# Shaping a minibinder against a bacterial serine protease

A leucine sits on a surface loop of a bacterial serine protease, with a lysine nearby on either side. This protease is our target, and we ask what a helical minibinder of 67 residues should offer to that leucine and its surroundings. Every structure and outcome here is predicted by computation, and none has been checked at the bench.

Target sequence: MEEVDTAVRQEELVFHTLGSQKSSIDENQITSESWIEHEDDLTFETVCGIDQRQKVLATKQMPYMAICKLYMQAPNGLNYVGSGWLTAPDRLYTAGHCVYNQGSGGWKSRIIVVPGKSGLSEPYGRYEAVEVMAVRAWIDSASTRYDMGAIKLNKPVVHGQFITPAVEDPNVAEVCGYPADRDNGIFQYRMSDNLIKNEGRFYYQADTFGGQSGSPLLRNRSTAVGIHNYGGCPNKSSDLYQEFIDGVAHW

Starting binder: RSLTLDPGLSAAEKSQALLDNGFIPRPDFDELQGLVADAEAASGDEGAELFADIEDIIKELIAYESR

Backbone model:
């Protein structure tokens, strides 16, 4: 066994190019277990309250046109879903476990990105991930604070719109993404709640479900301040940091 | 199941028909009526674009429930 005796920065960004060979993704055979893989919140109840999530109908308007449904395949052949949002015409943020998960064989082998999907409608088409990124601490130690990732697309999204990320600590945010427990995960849903911040993570009681991993926490429908990554009571997200923002912007 | 709407109906009337025929629940109807109000308050090309988007939303809601 060989031990590396140099400090590895927790916040280092790790980039990976996806292979060119692609298997089809069976969108009717979605594995749901991945969003229950963390057991550190066993002290919470199973229900956070009355479900007040609201379906988003106008996905041709900002910010919702920039929010994306993800269809993903892991190296083990299992299919997953998630959410994300555009931060440039050909870049999006998502959860680290959407792009990398050791339990499913590491980096996803394929990711399809669908901006502004609404039911059966995909008004802006579909896009392929060509490169992905996750934070070193997530890859090396599954650090939930750093369960953050990003995707570079094969081509710019046709509408060219995106949601600016920022390092901010607002008291209220709207979580918006594609929960798998509503309408087979093909409609966008939103819910606002108060945030509590602790040690680089936001906590909130707004109901979420698997498939929303990677959803933005939105301030004033215009600025994304965090990446939703874990459901439960409370729900949790990773706060953004400037090196992450700069690294995706200069990608 | 299908729903064919009179093309002469206003966006508000089409939204009401979706609710009355069980194609959308009350919260979705309320959201849709809010979009109609926004379109009515807008002027010129912005208002027209918002109404066109509402027509697309209504068509998708019917198509989804008709599948």
């Amino acid at each position: 066994m060989e031990e590396v005796d140099t400090a590895v920065r927790q916040e280092e960004l790790v980039f990976h190019t996806l292979g060119s060979q692609k298997s089809s993704i069976d969108e009717n055979q979605i594995t749901s277990e991945s969003w229950i893989e963390h057991e550190d919140d066993l002290t919470f109840e199973t229900v956070c309250g009355i479900d007040q999530r609201q379906k988003v109908l106008a996905t041709k308007q900002m910010p919702y046109m920039a929010i994306c449904k993800l269809y993903m395949q892991a190296p083990n052949g299992l299919n997953y879903v998630g959410s994300g949002w555009l931060t440039a015409p050909d870049r999006l943020y998502t959860a680290g476990h959407c792009v990398y998960n050791q339990g499913s064989g590491g980096w996803k082998s394929r990711i399809i990105v669908v901006p502004g999907k609404s039911g059966l409608s995909e008004p802006y088409g579909r896009y392929e991930a060509v490169e992905v990124m996750a934070v070193r601490a997530w890859i090396d130690s599954a650090s939930t604070r750093y369960d953050m990732g990003a995707i570079k697309l094969n081509k710019p999204v046709v509408h060219g719109q995106f949601i600016t990320p920022a390092v901010e600590d607002p008291n209220v945010a709207e979580v918006c993404g594609y929960p798998a427990d509503r309408d087979n995960g093909i409609f966008q849903y939103r819910m606002s709640d108060n945030l509590i911040k602790n040690e680089g993570r936001f906590y909130y009681q707004a109901d979420t479900f698997g498939g929303q991993s990677g959803s933005p926490l939105l301030r004033n429908r215009s600025t994304a301040v965090g990446i939703h990554n874990y459901g439960g009571c409370p729900n949790k997200s990773s706060d953004l940091y400037q090196e992450f923002i700069d690294g995706v912007a200069h990608w | 199941r299908s729903l064919t709407l009179d093309p002469g109906l206003s966006a508000a009337e089409k939204s009401q028909a979706l609710l009355d025929n069980g194609f959308i629940p009350r919260p979705d109807f309320d959201e849709l009526q809010g979009l109609v109000a926004d379109a009515e308050a807008a002027s010129g090309d912005e208002g027209a674009e918002l109404f066109a988007d509402i027509e697309d939303i209504i068509k998708e809601l019917i198509a989804y429930e008709s599948r």

The leucine is target L57, and at the start it is surrounded by binder E31 and L32 from helix 2 and I57 and L61 from helix 3. Binder D28, E31 and D56 form salt bridges with target K55, R190 and K60, respectively. Farther along, binder E60 lies against the target loop from S118 to S121, and binder Y64 rests on target I186 and F187.

## 1. Leucine at position 63

What do we expect from A to L at position 63, late in helix 3? The variant ranks about the same. The alanine only grazes target L120, and the leucine finds no lasting partner, so the added hydrophobic surface appears to go unused. We keep the starting design.

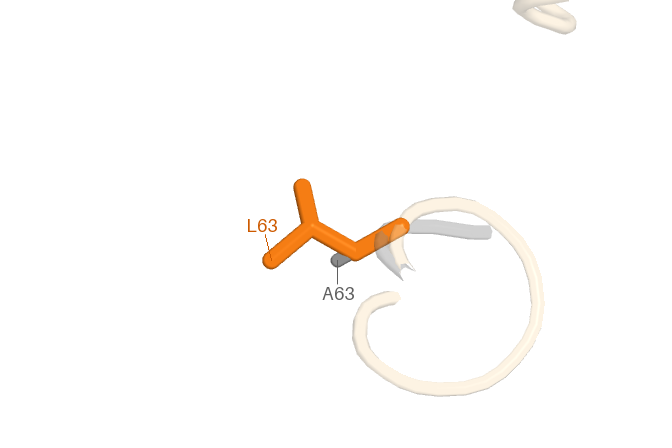
A to L at position 63, with the old side chain gray and the new one orange; target residues, blue in these close-ups, are here too distant to be drawn. Dashes in these pictures mark polar contacts in a single prediction; the text counts only contacts that most of the models share.

## 2. Glutamate at position 53

How does a longer acid fare on helix 3, with D to E at position 53? It ranks worse. The aspartate just brushes target K60, whereas the glutamate lies against it and hydrogen-bonds to its backbone. Binder E31 also gains a hydrogen bond to the backbone of target L57. These added contacts do not explain the decline.

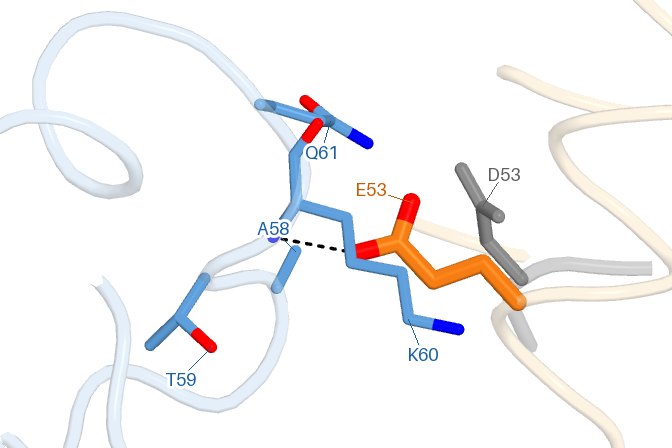
D to E at position 53, beside target A58, T59, K60 and Q61.

## 3. Phenylalanine at position 35

What about L to F at position 35, on helix 2? The edit is computed to be unfavorable. Either side chain rests on target A58, but the neighbors change: binder D28 now touches target L57, binder L61 reaches target F187, and binder E31 loses its salt bridge to target R190. The larger ring may shift the fit, though no single contact can be blamed.

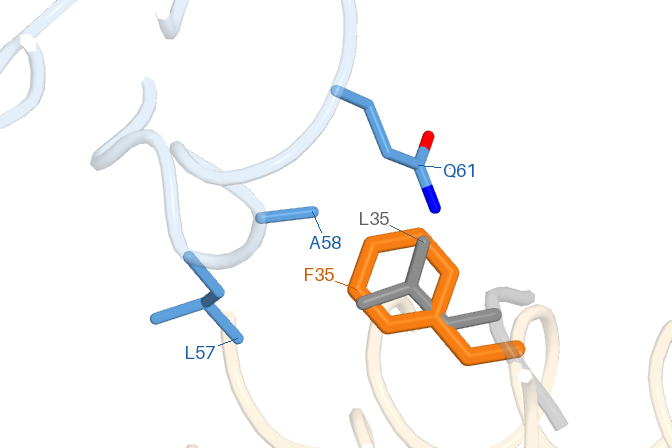
L to F at position 35, with target L57, A58 and Q61.

## 4. Glutamine at position 31

What happens when E to Q at position 31 takes a charge off helix 2? The modelled interface improves, and this variant becomes the best design so far. Glutamine gives up the salt bridge to target R190, stays against target L57, and hydrogen-bonds to the backbone of target K55 and L57. Unlike a carboxylate, an amide can both donate and accept hydrogen bonds, which probably suits this exposed stretch of main chain.

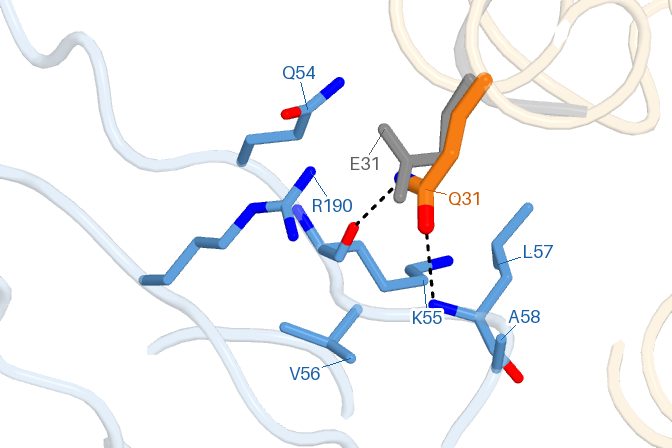
E to Q at position 31, with target Q54 through A58 and R190.

## 5. Tyrosine at position 31

And if we follow with Q to Y at position 31? This is predicted to impair binding, so glutamine stays. Tyrosine leans on target V56 and L57 and bonds to the backbone of A58, but the amide's hydrogen bonds vanish. Binder E60 also loses touch with target G119 and L120, including its bond to the L120 backbone. Making room for the ring seems to disturb another part of the interface.

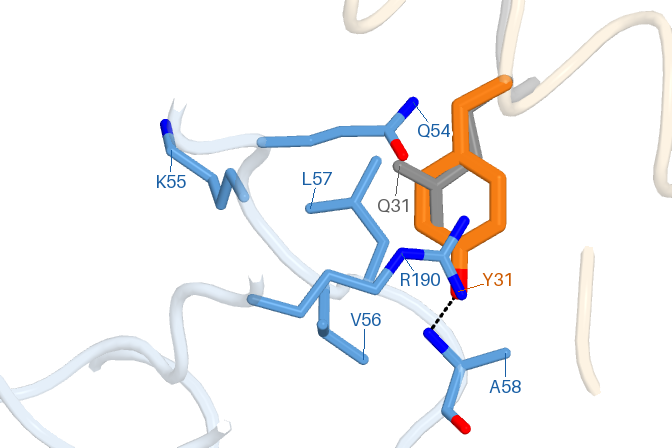
Q to Y at position 31, near target K55, V56, L57 and A58.

## 6. Glutamate at position 57

How does the middle of helix 3 respond to I to E at position 57? The variant ranks far worse than the best design so far. The binder's isoleucine nestles against target L57 and A58. Glutamate keeps L57, loses A58 and hydrogen-bonds to target S118, while binder D53 settles against target K60. Those gains probably cannot repay the cost of drawing a charge out of water into nonpolar surroundings.

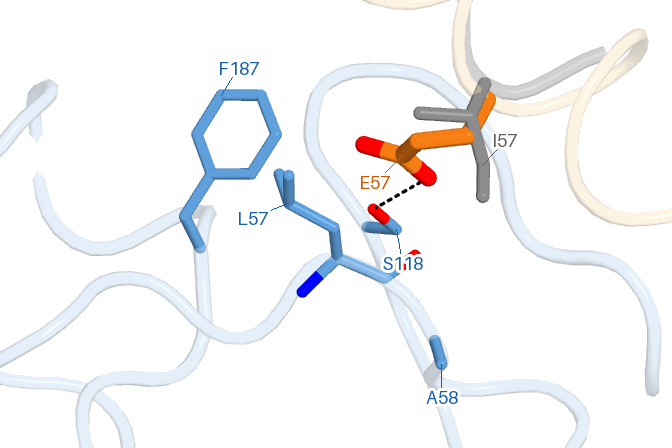
I to E at position 57, among target L57, A58, S118 and F187.

## 7. Tryptophan at position 57

What does a large hydrophobic group do there, with I to W at position 57? It is computed to be strongly unfavorable. Where isoleucine fits against target L57 and A58, tryptophan leaves the binder without a reliable placement. Crowding is a plausible cause, but we have no trustworthy contacts to inspect.

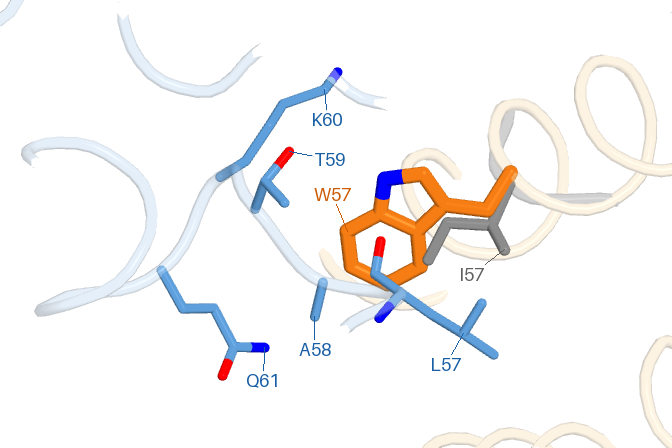
I to W at position 57, overlaid on the earlier design's pose, with target L57 through Q61.

## 8. Leucine at position 28

Back on helix 2, what follows from D to L at position 28? The modelled interface deteriorates. Leucine still lies along target K55 and adds contact with target L57, but it cannot form the aspartate's salt bridge to K55. Here the charge pair appears to be worth more than extra nonpolar contact.

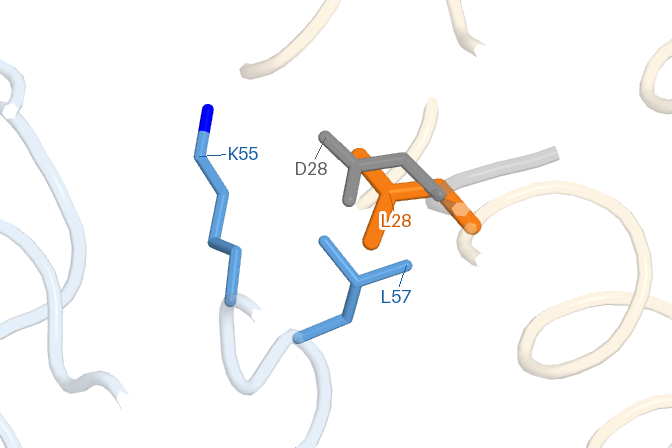
D to L at position 28, beside target K55 and L57.

## 9. Leucine at position 64

Where does Y to L at position 64, near the end of helix 3, leave us? With a variant that ranks worse. In the best design so far, the tyrosine spreads across target D183, I186 and F187. Leucine retains only F187 and picks up target L120, which suggests that a broad ring covers this patch better than a shorter, branched chain.

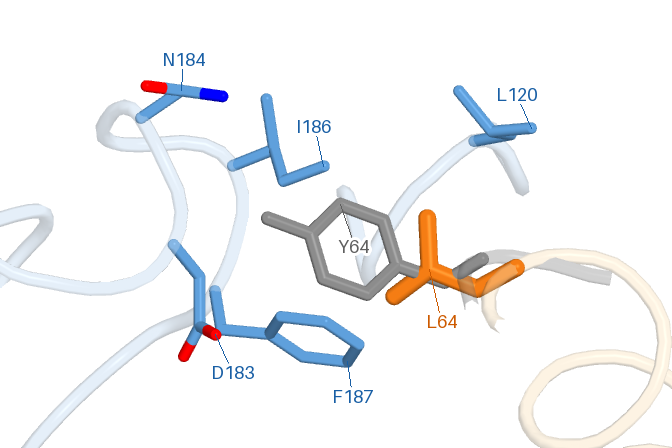
Y to L at position 64, with target L120, D183, N184, I186 and F187.

## 10. Glutamine at position 57

What of a neutral polar residue, I to Q at position 57? It is predicted to impair binding severely. Glutamine touches target L57 and hydrogen-bonds to its backbone and to target S118, and binder D53 gains contact with target K60. Yet the isoleucine's contact with target A58 is gone. Charge alone is therefore unlikely to explain the glutamate result, and the shared problem may be the loss of a close nonpolar fit.

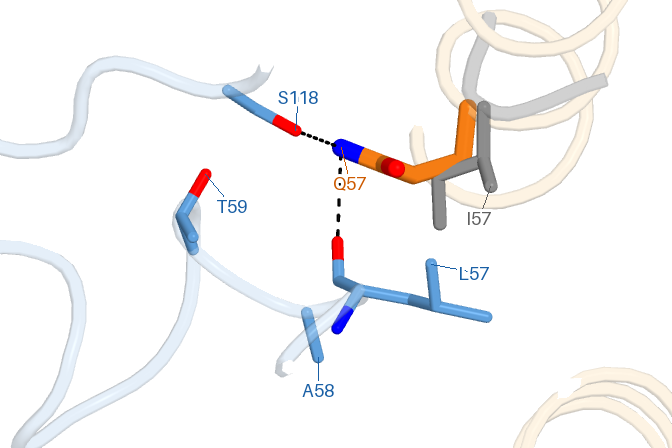
I to Q at position 57, near target L57, A58, T59 and S118.

## 11. Phenylalanine at position 32

How does L to F at position 32, on helix 2, compare with the best design so far? It ranks worse. Both side chains press against target L57, so the contacts offer no clear reason.

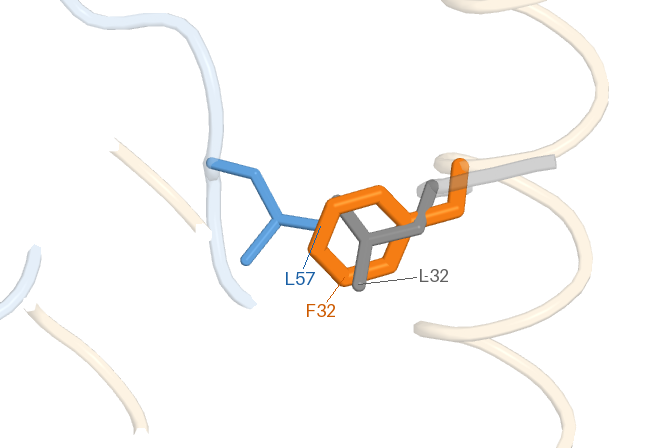
L to F at position 32, next to target L57.

## 12. Asparagine at position 60

What comes of a shorter, uncharged side chain on helix 3, E to N at position 60? The edit is predicted to improve binding, and it joins Q31 in the best design so far. Glutamate touches target S118, G119, L120 and F187 and bonds to the backbone of L120 and S121. Asparagine instead bonds to the backbone of target S118 and L120 and rests against S121. It touches less of the target, so the advantage may lie in how a compact amide matches the loop's backbone.

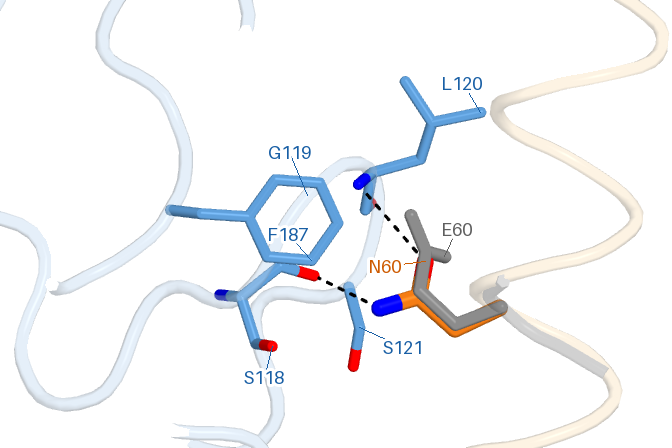
E to N at position 60, with target S118 through S121 and F187.

## 13. Tyrosine at position 57

With both amides in place, what does I to Y at position 57 do? The modelled interface deteriorates sharply. The isoleucine's fit against target L57 and A58 gives way to a complex whose arrangement is uncertain. As with tryptophan, we can only suspect that the ring is too big for the space.

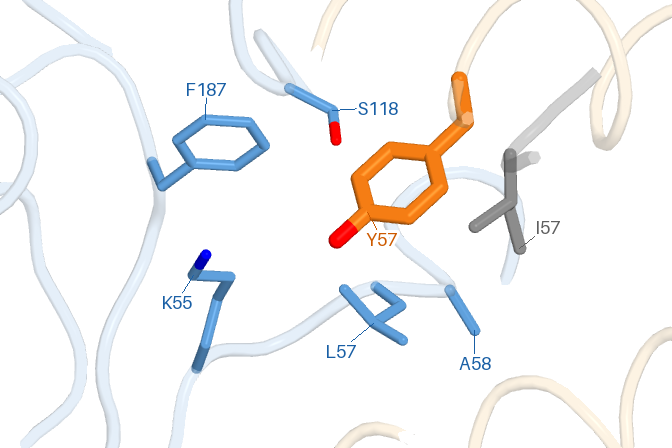
I to Y at position 57, among target K55, L57, A58, S118 and F187.

## 14. Leucine at position 64 alongside N60

How does Y to L at position 64 fare now that the binder carries N60, a helical turn away? Again it is computed to be unfavorable. Leucine trades target D183 and I186 for L120 while keeping F187, just as before. The preference for tyrosine holds with either neighbor.

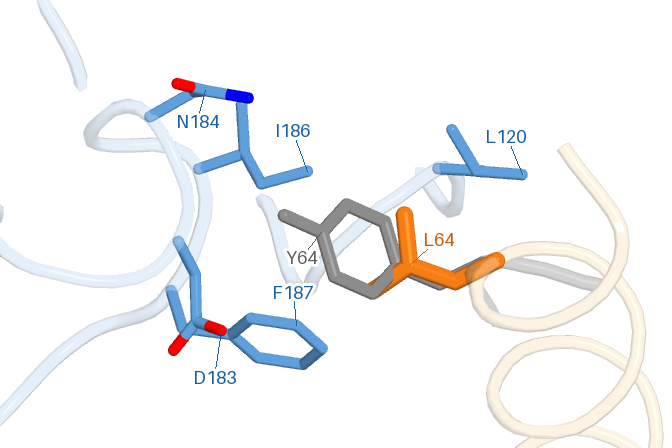
Y to L at position 64, beside target L120, D183, I186 and F187.

## 15. Phenylalanine at position 53

What if an acid becomes a ring, with D to F at position 53? The variant ranks far worse. In the best design so far, binder D53 now lies against target K60 and forms a salt bridge with it. With phenylalanine, no dependable binding arrangement emerges. Since glutamate also ranks worse on the starting design, both short reach and negative charge may matter here.

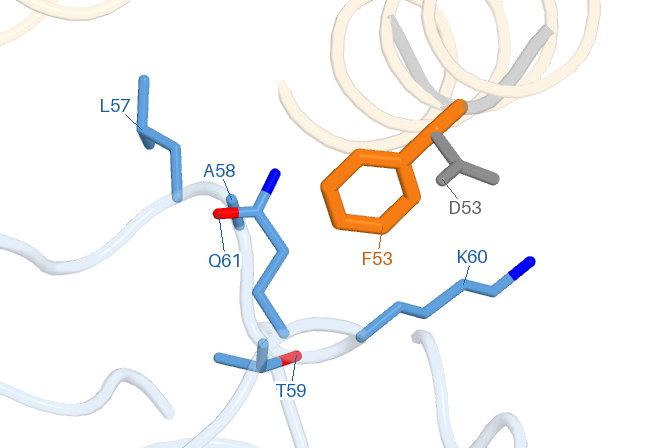
D to F at position 53, superimposed on the earlier design's pose, with target L57 through Q61.

## 16. Tyrosine at position 60

What should we make of N to Y at position 60? It is computed to be highly unfavorable. Asparagine bonds to the backbone of target S118 and L120, whereas the tyrosine variant cannot be placed with any assurance. A bulky ring presumably cannot meet the loop as asparagine or glutamate does.

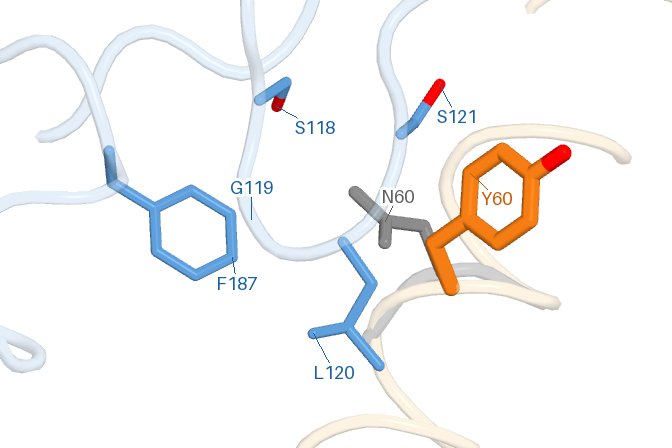
N to Y at position 60, laid over the earlier design's pose, with target S118 through S121 and F187.

## 17. Valine at position 63

And what is the effect of A to V at position 63? The variant ranks worse, and alanine stays. Both residues merely skim target L120, so the contacts leave this unexplained. Valine's branching near the backbone suits a helix less well than alanine or leucine, which could account for the difference.

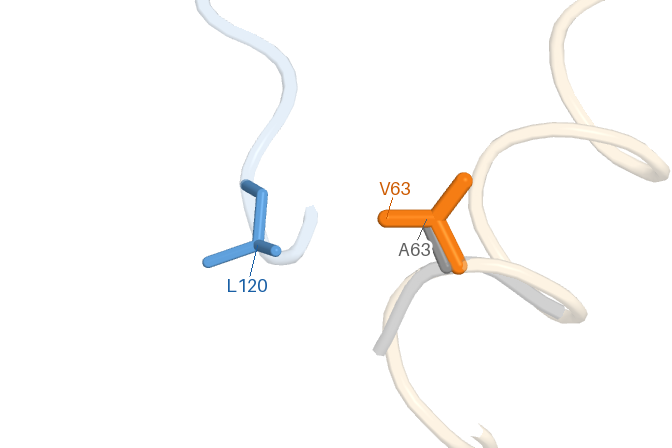
A to V at position 63, near target L120.

## What this target wants

The best design overall carries E to Q at position 31 and E to N at position 60. It ranks far better than the start, and its interface is predicted with confidence.

Final binder: RSLTLDPGLSAAEKSQALLDNGFIPRPDFDQLQGLVADAEAASGDEGAELFADIEDIIKNLIAYESR

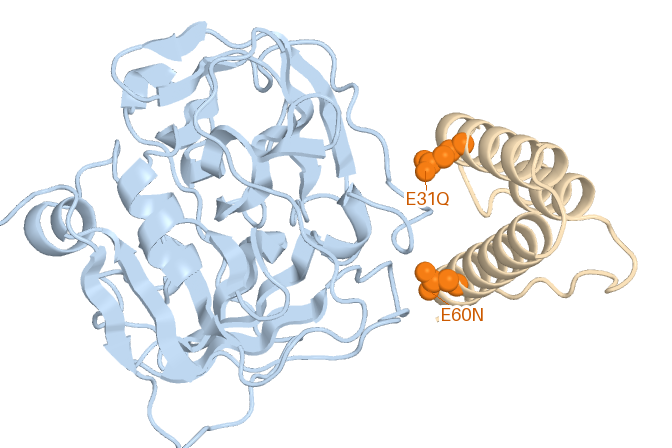
The whole final complex, with the target pale blue, the binder pale orange and the side chains that differ from the start as orange spheres.

The predictions favor an aliphatic center, with binder L32, L35, I57 and L61 gathered around target L57 and A58. Isoleucine at binder position 57 is strongly preferred over the charged, polar and aromatic replacements tried, and leucine beats phenylalanine at positions 32 and 35.

Around that center, they favor neutral amides that bond to the target's loop backbones: binder Q31 for target K55 and L57, and binder N60 for target S118 and L120. Short acids meet the lysines, with binder D28 facing target K55 and binder D53 and D56 facing target K60. Binder Y64 supplies a broad ring for target D183, I186 and F187, and binder R67 touches target L120. Binder D56, L61 and R67 are never varied, so their roles rest on modelled contacts alone.

The predictions argue against new aromatic bulk at binder positions 31, 32, 35, 53, 57 and 60, against valine at 63, and against leucine at 28 or 64. They also discourage giving up the nonpolar fit at binder position 57, even in exchange for new hydrogen bonds.